Biochemist: The target is an HTH marR-type domain-containing protein from Levilactobacillus.

Target sequence: MGMEFAFKNGIRGFSQRLHEVIDQLDDTDLGLLQVLLDIAVNPDQEITFKAIGEQLAVTPKELDHILMRLEHFGLITWQADPVQVAK

Starting nanobody: QVQLQESGGGLVQAGGSLRLSCAASGTISSILVMGWYRQAPGKERELVASIRSSGRTKYADSVKGRFTISRDNAKNTVYLQMNSLKPEDTAVYYCAVWALGYSDNIFLYQYWGQGTQVTVSS

Here is the predicted structure of the unmutated complex.
Amino acid sequence: MGMEFAFKNGIRGFSQRLHEVIDQLDDTDLGLLQVLLDIAVNPDQEITFKAIGEQLAVTPKELDHILMRLEHFGLITWQADPVQVAK
Amino acid sequence: QVQLQESGGGLVQAGGSLRLSCAASGTISSILVMGWYRQAPGKERELVASIRSSGRTKYADSVKGRFTISRDNAKNTVYLQMNSLKPEDTAVYYCAVWALGYSDNIFLYQYWGQGTQVTVSS
């Protein structure tokens, strides 16, 4: 399953928001943010749930929960892509 | 780039105290979280304590009430005061920080110190 995501409020706004909510984030939240920021500098890179989950050593359910948390805190927006032919 | 310099480890008898220090230097415009992790032989590395830029702290259950994390923002230094030490606290202790950086783009990275040995004898 692929995904699309975006950082909210540009670079300066994202940094400000991250400082505002840092008290509520743990290592797993920050680890996902690190991965997403790394992907953003490589725009041709394929973005899939499986690839991100393997890199972070989390299950798809855990990854979904982290993504929802980051969206709740106003750091990102995201959505899953339509089901792809290749599993 | 962030460089971390740890100090304060050593050998101590059970019930004793140690204070670990970790000074951060380099390009440190946005350190978000400073923390201490430990790894005992044959075990996975675990978070011991962390402190946010706001001053909010988090502790592992096994050290609550015995360890205190603090920071000196003027020196970019984090401390771990370890009291009532037990043999189970024997491990290599690592300082780590989460920092935002800027080059062509924004990035978030966790930087690690080299580790300092703490050995608690019975």

Structural biologist: Every structure and outcome here is computed, and none rests on a measured affinity.

Biochemist: Numbering each chain sequentially, the first step makes V33W, R52N and L100M in the nanobody. Val33 packs on target Ile22, Arg52 on Ile22 and Asp23 while hydrogen-bonding to Leu25's backbone, and Leu100 on Ser15 and Leu18. Does predicted binding match, exceed or fall short of the start?

Structural biologist: It falls far short, with no reliable pose. Tryptophan may crowd the site, or asparagine lack reach, but their effects cannot be separated.

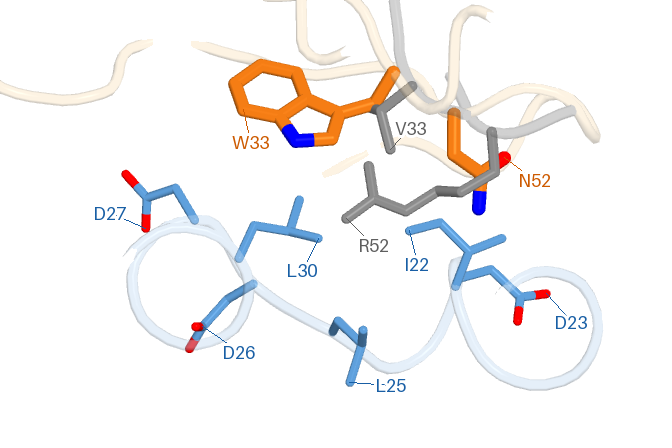
R52N and V33W near target Ile22, Asp23 and Leu25, with old side chains gray, new ones orange and target residues blue. Only one of the repeated predictions is pictured each time, with dashes for its possible hydrogen bonds; some don't hold up in repeat predictions, and the text doesn't count them.

Biochemist: Next come S30I, S54D and Q110D. Ser30 hydrogen-bonds to target His19, Ser54 to Asp23, and Gln110 grazes Asp27 and Gln34. What is the predicted consequence?

Structural biologist: Greatly reduced binding, without a dependable complex. Both hydroxyls go, and the new aspartates may be repelled by the target's own.

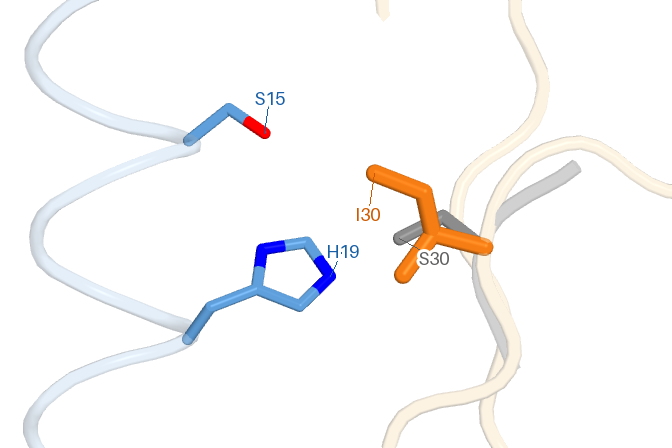
S30I, overlaid on the earlier pose, near target Ser15 and His19.

Biochemist: Take L32A, R56T and Y109P. Leu32 rests on target Leu18, His19 and Ile22, Arg56 packs on Asp23 and bonds to its backbone, and Tyr109 brushes Gln34. Would predicted binding stay the same?

Structural biologist: No, it would drop sharply, leaving the placement uncertain. Lost packing or a proline-distorted CDR3 could be responsible.

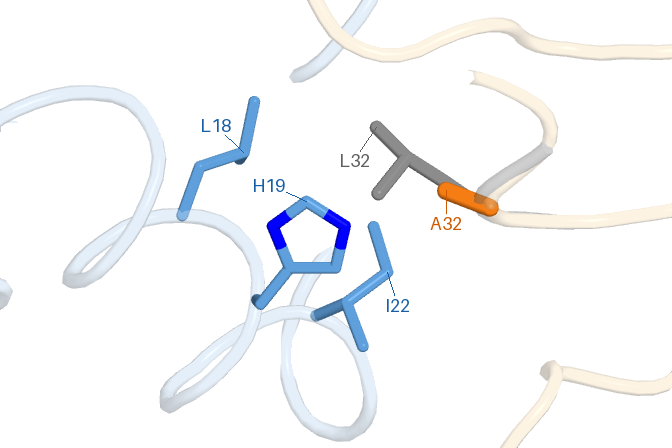
L32A, overlaid on the earlier pose, near target Leu18, His19 and Ile22.

Biochemist: Does Y109F alone, at that light contact with target Gln34, retain, exceed or fall short of the running best?

Structural biologist: It is predicted to retain binding. Phenylalanine still brushes Gln34, so the hydroxyl seems dispensable. The start remains the running best.

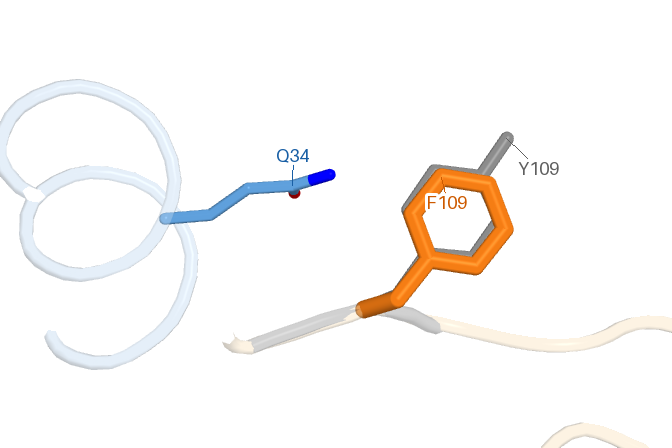
Y109F beside target Gln34.

Biochemist: Now S54V, L108F and Y109R. Ser54 bonds to target Asp23, Leu108 packs on Leu30, Leu33 and Gln34, and Tyr109 skims Gln34. How does predicted binding respond?

Structural biologist: It is much reduced, and no trustworthy pose emerges. Losing the serine's bond or enlarging the leucine might matter, but none of the substitutions is isolated.

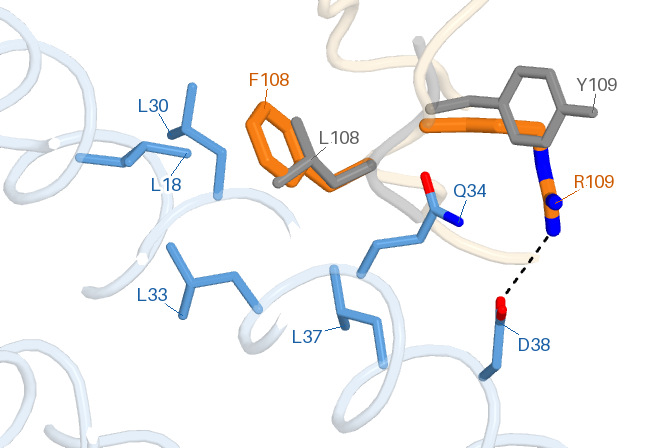
L108F and Y109R near target Leu30, Leu33, Gln34 and Asp38.

Biochemist: If R56W were the only difference, replacing the arginine that packs on target Asp23 and bonds to its backbone, would predicted binding hold?

Structural biologist: Yes, about the same, so it is not adopted. Tryptophan keeps the packing without the bond, suggesting that neither bond nor charge is essential here.

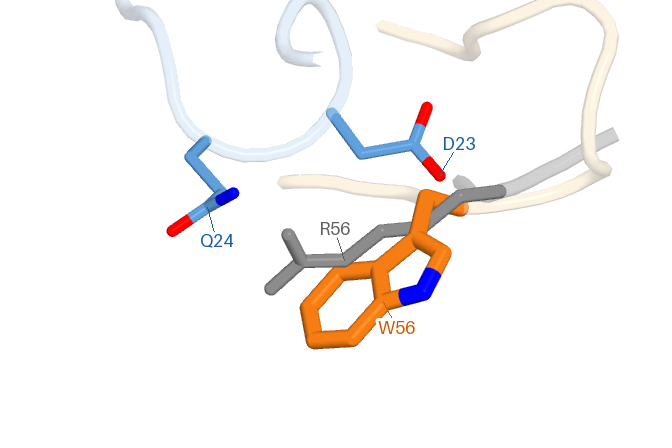
R56W near target Asp23 and Gln24.

Biochemist: Consider V33L, L100Y and L108T. Val33 contacts target Ile22, Leu100 meets Ser15 and Leu18, and Leu108 covers Leu30, Leu33 and Gln34. How does this compare with the running best?

Structural biologist: Predicted binding falls far short, with no convincing arrangement. These largely hydrophobic contacts may tolerate little simultaneous change in size and polarity.

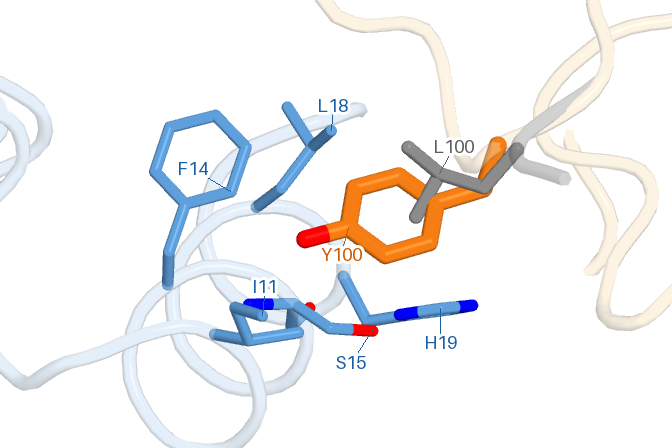
L100Y, overlaid on the earlier pose, near target Phe14, Ser15 and Leu18.

Biochemist: What is expected from R52H, S53I and Q110V? Arg52 engages target Ile22, Asp23 and Leu25, Ser53 has no steady partner, and Gln110 grazes Asp27 and Gln34.

Structural biologist: Much weaker predicted binding, and an unresolved pose. Histidine may not reach Leu25's backbone, though the accompanying substitutions could also contribute.

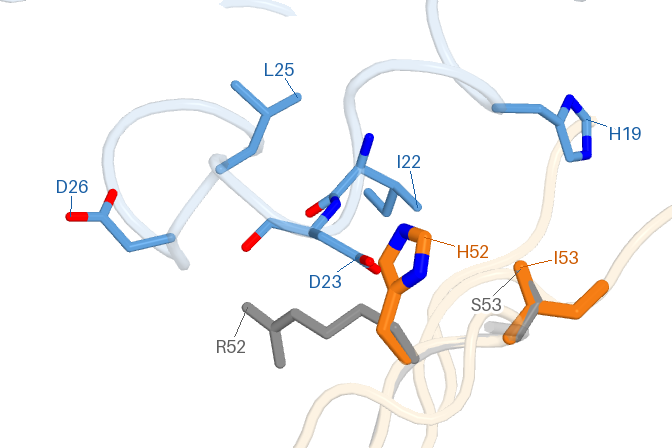
R52H and S53I, overlaid on the earlier pose, near target His19, Ile22 and Leu25.

Biochemist: With only S30T, at the serine bonded to target His19, would predicted binding stay the same?

Structural biologist: Yes, roughly. Threonine merely brushes His19, and binder Tyr102 loses its packing on target Ile11, so neither contact appears decisive. Ser30 stays.

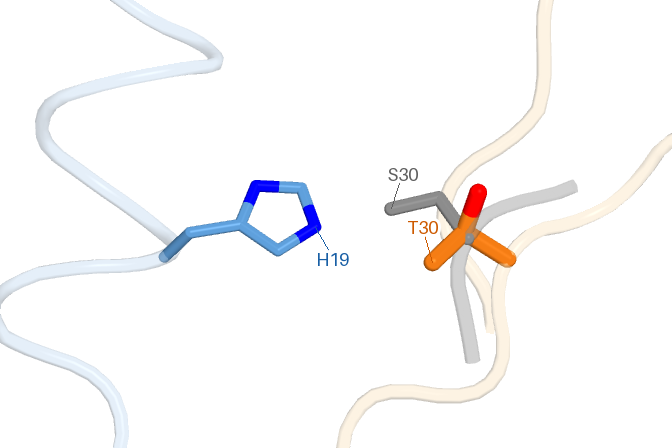
S30T beside target His19.

Biochemist: V33M replaces the valine against target Ile22. Does it match, beat or trail the running best?

Structural biologist: It is predicted to match it, and is not kept. Methionine lightly touches target Leu25, Asp27 and Leu30, while binder Arg52 and Lys58 gain salt bridges to Asp26, perhaps offsetting the lost packing.

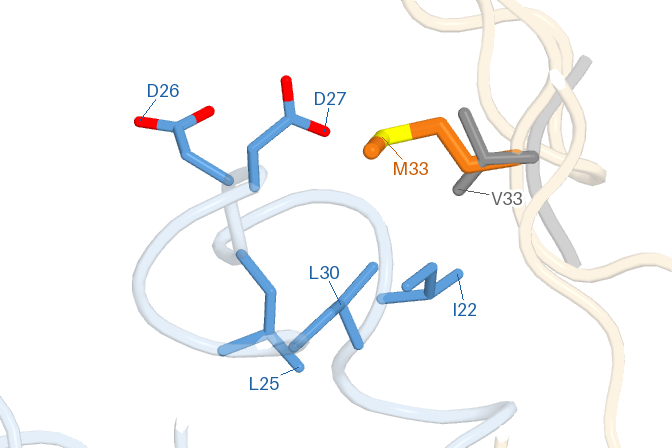
V33M among target Ile22, Leu25, Asp27 and Leu30.

Biochemist: What is the predicted effect of S54G, at the serine that hydrogen-bonds to target Asp23?

Structural biologist: Greatly reduced binding, with no credible pose. The hydroxyl probably anchors CDR2, consistent with the earlier aspartate and valine variants, although glycine could also loosen the loop.

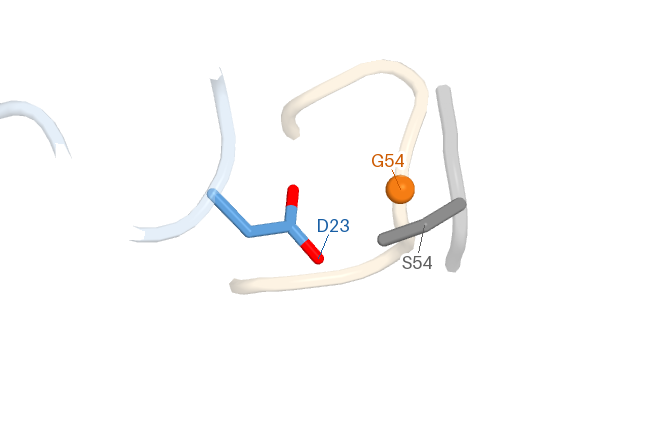
S54G beside target Asp23.

Biochemist: Trp98 bonds to target Asp27 and packs on Leu30, Gly31 and Gln34. Would W98V alone leave predicted binding unchanged?

Structural biologist: No, it would fall steeply, and the pose becomes unreliable. Valine has neither the indole's broad face nor its NH donor, which likely suit this flat patch beside a carboxylate.

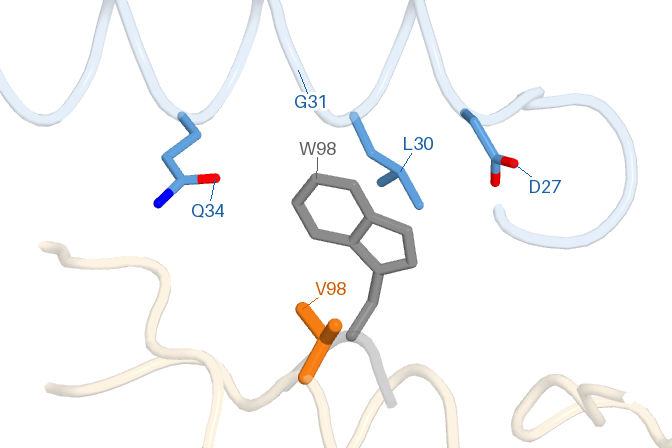
W98V near target Asp27, Leu30, Gly31 and Gln34.

Biochemist: Now Y109R by itself, where tyrosine skims target Gln34. Does it retain, exceed or fall short of the running best?

Structural biologist: It exceeds it in predicted binding and becomes the running best. Arginine forms a salt bridge with target Asp38, apparently exploiting a charge that the aromatic rings leave unused. Its earlier combination therefore probably suffers from S54V, L108F or both.

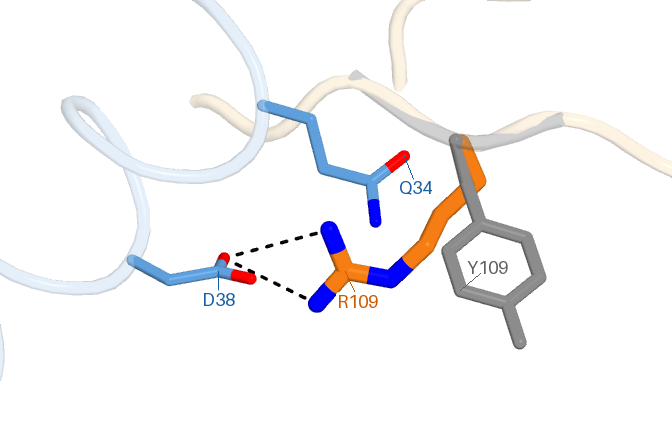
Y109R near target Gln34 and Asp38.

Biochemist: On that background, what does F107L do? Phe107 only grazes target Leu37.

Structural biologist: Predicted binding is reduced, so Phe107 stays. Leucine grazes Leu37 too, and the contacts do not explain the loss.

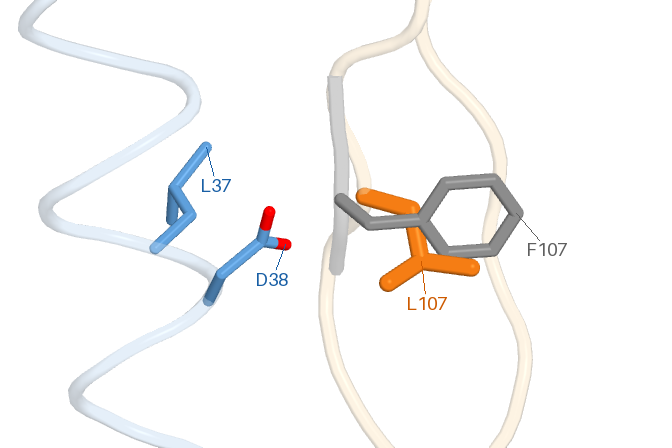
F107L near target Leu37 and Asp38.

Biochemist: Take R52D, K58R and R109L. Arg52 packs on target Ile22 and Asp23, both it and Lys58 bond to Leu25's backbone, and Arg109 pairs with Asp38. Would predicted binding hold steady?

Structural biologist: No, it would decrease greatly, with no well-defined complex. Removing the bridging arginine and adding negative charge near an acidic stretch are both plausible causes.

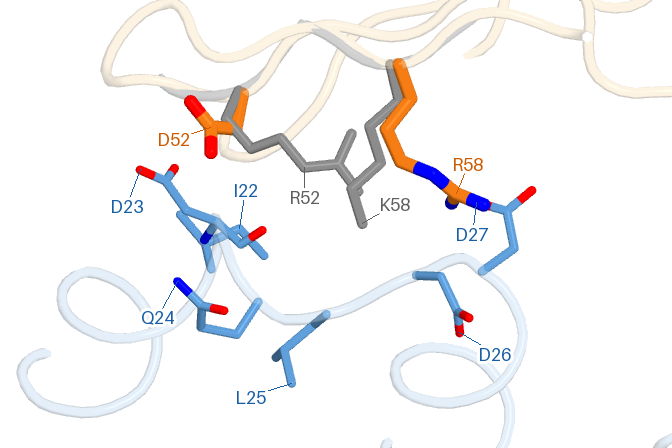
R52D and K58R, overlaid on the earlier pose, near target Asp23, Leu25 and Asp26.

Biochemist: Next are N105G, I106L and Q110R. Asn105 packs on target Val41, Ile106 on Ile11 and Phe14, and Gln110 brushes Asp27 and Gln34. Where does this stand against the running best?

Structural biologist: It retains about the same predicted binding and is set aside. Gly105 scarcely reaches Val41, Leu106 packs on Phe14 and Leu37, and Arg110 packs and forms a salt bridge with Asp27. Gains and losses may cancel.

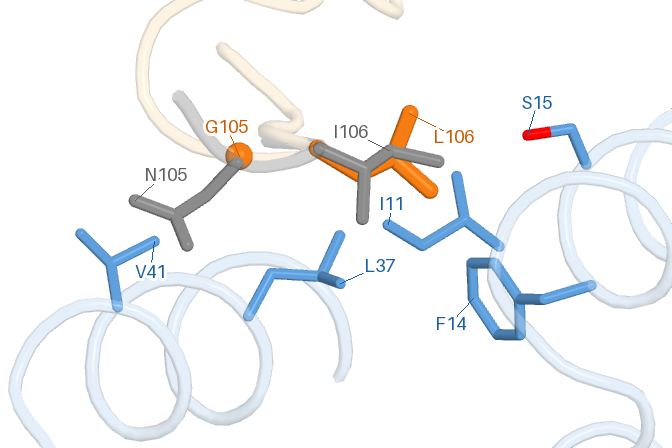
I106L and N105G near target Ile11, Phe14, Leu37 and Val41.

Biochemist: What follows from K58P, N105R and L108F? Lys58 bonds to target Leu25's backbone, Asn105 rests on Val41, and Leu108 on Leu30, Leu33 and Gln34.

Structural biologist: Predicted binding is greatly reduced despite new contacts. Arg105 adds a bond to Val41's backbone, Phe108 also reaches Leu18, and binder Arg109 and Gln110 engage Gln34 more closely. However, Pro58 has no steady partner, and binder Trp98 loses its bond to Asp27. Phenylalanine may displace CDR3, or proline disturb the fold.

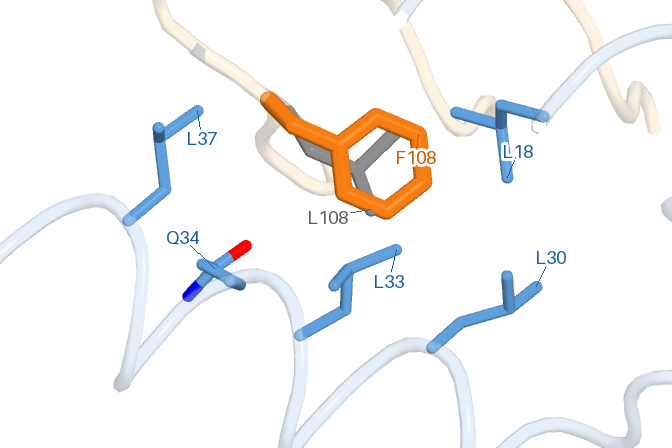
L108F among target Leu18, Leu30, Leu33 and Gln34.

Biochemist: Consider S29L, I106L and Q110N. Ser29 has no steady contact, Ile106 packs on target Ile11 and Phe14, and Gln110 grazes Asp27 and Gln34. Would predicted binding remain the same?

Structural biologist: No, it would increase, and all three are carried forward. Leu29 brushes target Ser15, Leu106 packs on Phe14 and Leu37, Asn110 skims Gln34, and binder Ser53 gains a hydrogen bond to His19. The fit may be better, but no single substitution can take credit, especially as I106L also appears in a neutral combination.

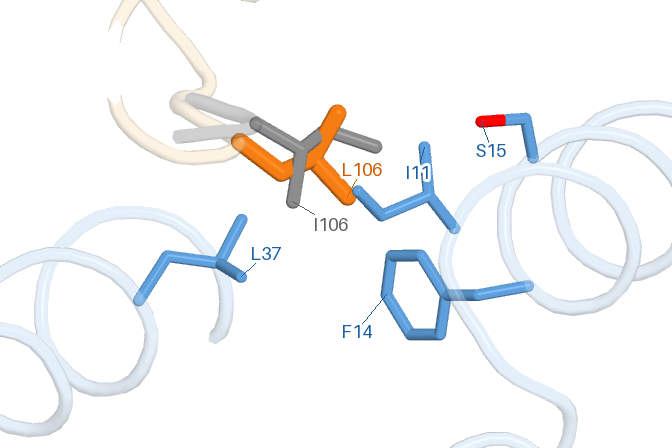
I106L near target Ile11, Phe14 and Leu37.

Biochemist: Which design is best overall?

Structural biologist: The one carrying S29L, I106L, Y109R and Q110N, with a confidently modelled interface and far better predicted binding than the start.

Its sequence: QVQLQESGGGLVQAGGSLRLSCAASGTILSILVMGWYRQAPGKERELVASIRSSGRTKYADSVKGRFTISRDNAKNTVYLQMNSLKPEDTAVYYCAVWALGYSDNLFLRNYWGQGTQVTVSS

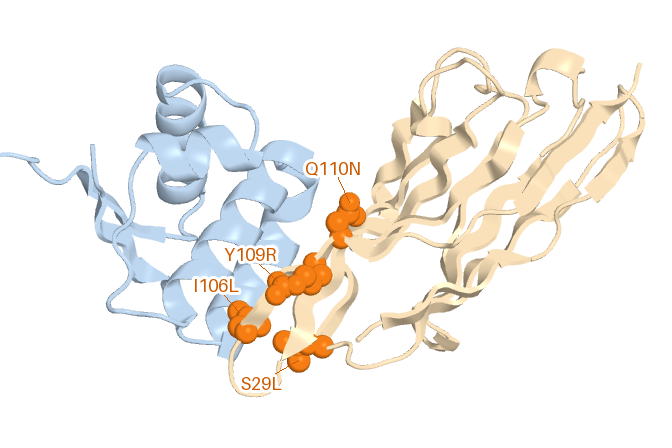
The whole final complex, with the target pale blue, the binder pale orange and side chains that differ from the start as orange spheres.

Biochemist: What does this target want from a binder?

Structural biologist: The predictions favor hydrophobic cover for its helices, with hydrogen-bond donors and positive charge placed at particular aspartates. The clearest evidence supports the binder's small hydroxyl at Ser54 for target Asp23, its large aromatic donor at Trp98 for Asp27 and Leu30, and its long cation at Arg109 for Asp38. They also favor keeping Phe107, for unclear reasons.

Binder Leu32, Leu100, Leu106 and Leu108 provide aliphatic packing across target Phe14, Leu18, Ile22, Leu30, Leu33 and Leu37, while binder Arg52 holds the backbone at Ile22 and Leu25. These positions change only in combinations, so their individual requirements are less certain. Binder positions 30, 33 and 56 each tolerate the single substitution tried.

The predictions argue against removing Ser54's hydroxyl or shrinking Trp98 and, more tentatively, against acidic residues facing the target's aspartates, prolines near the interface and extra bulk at binder position 108.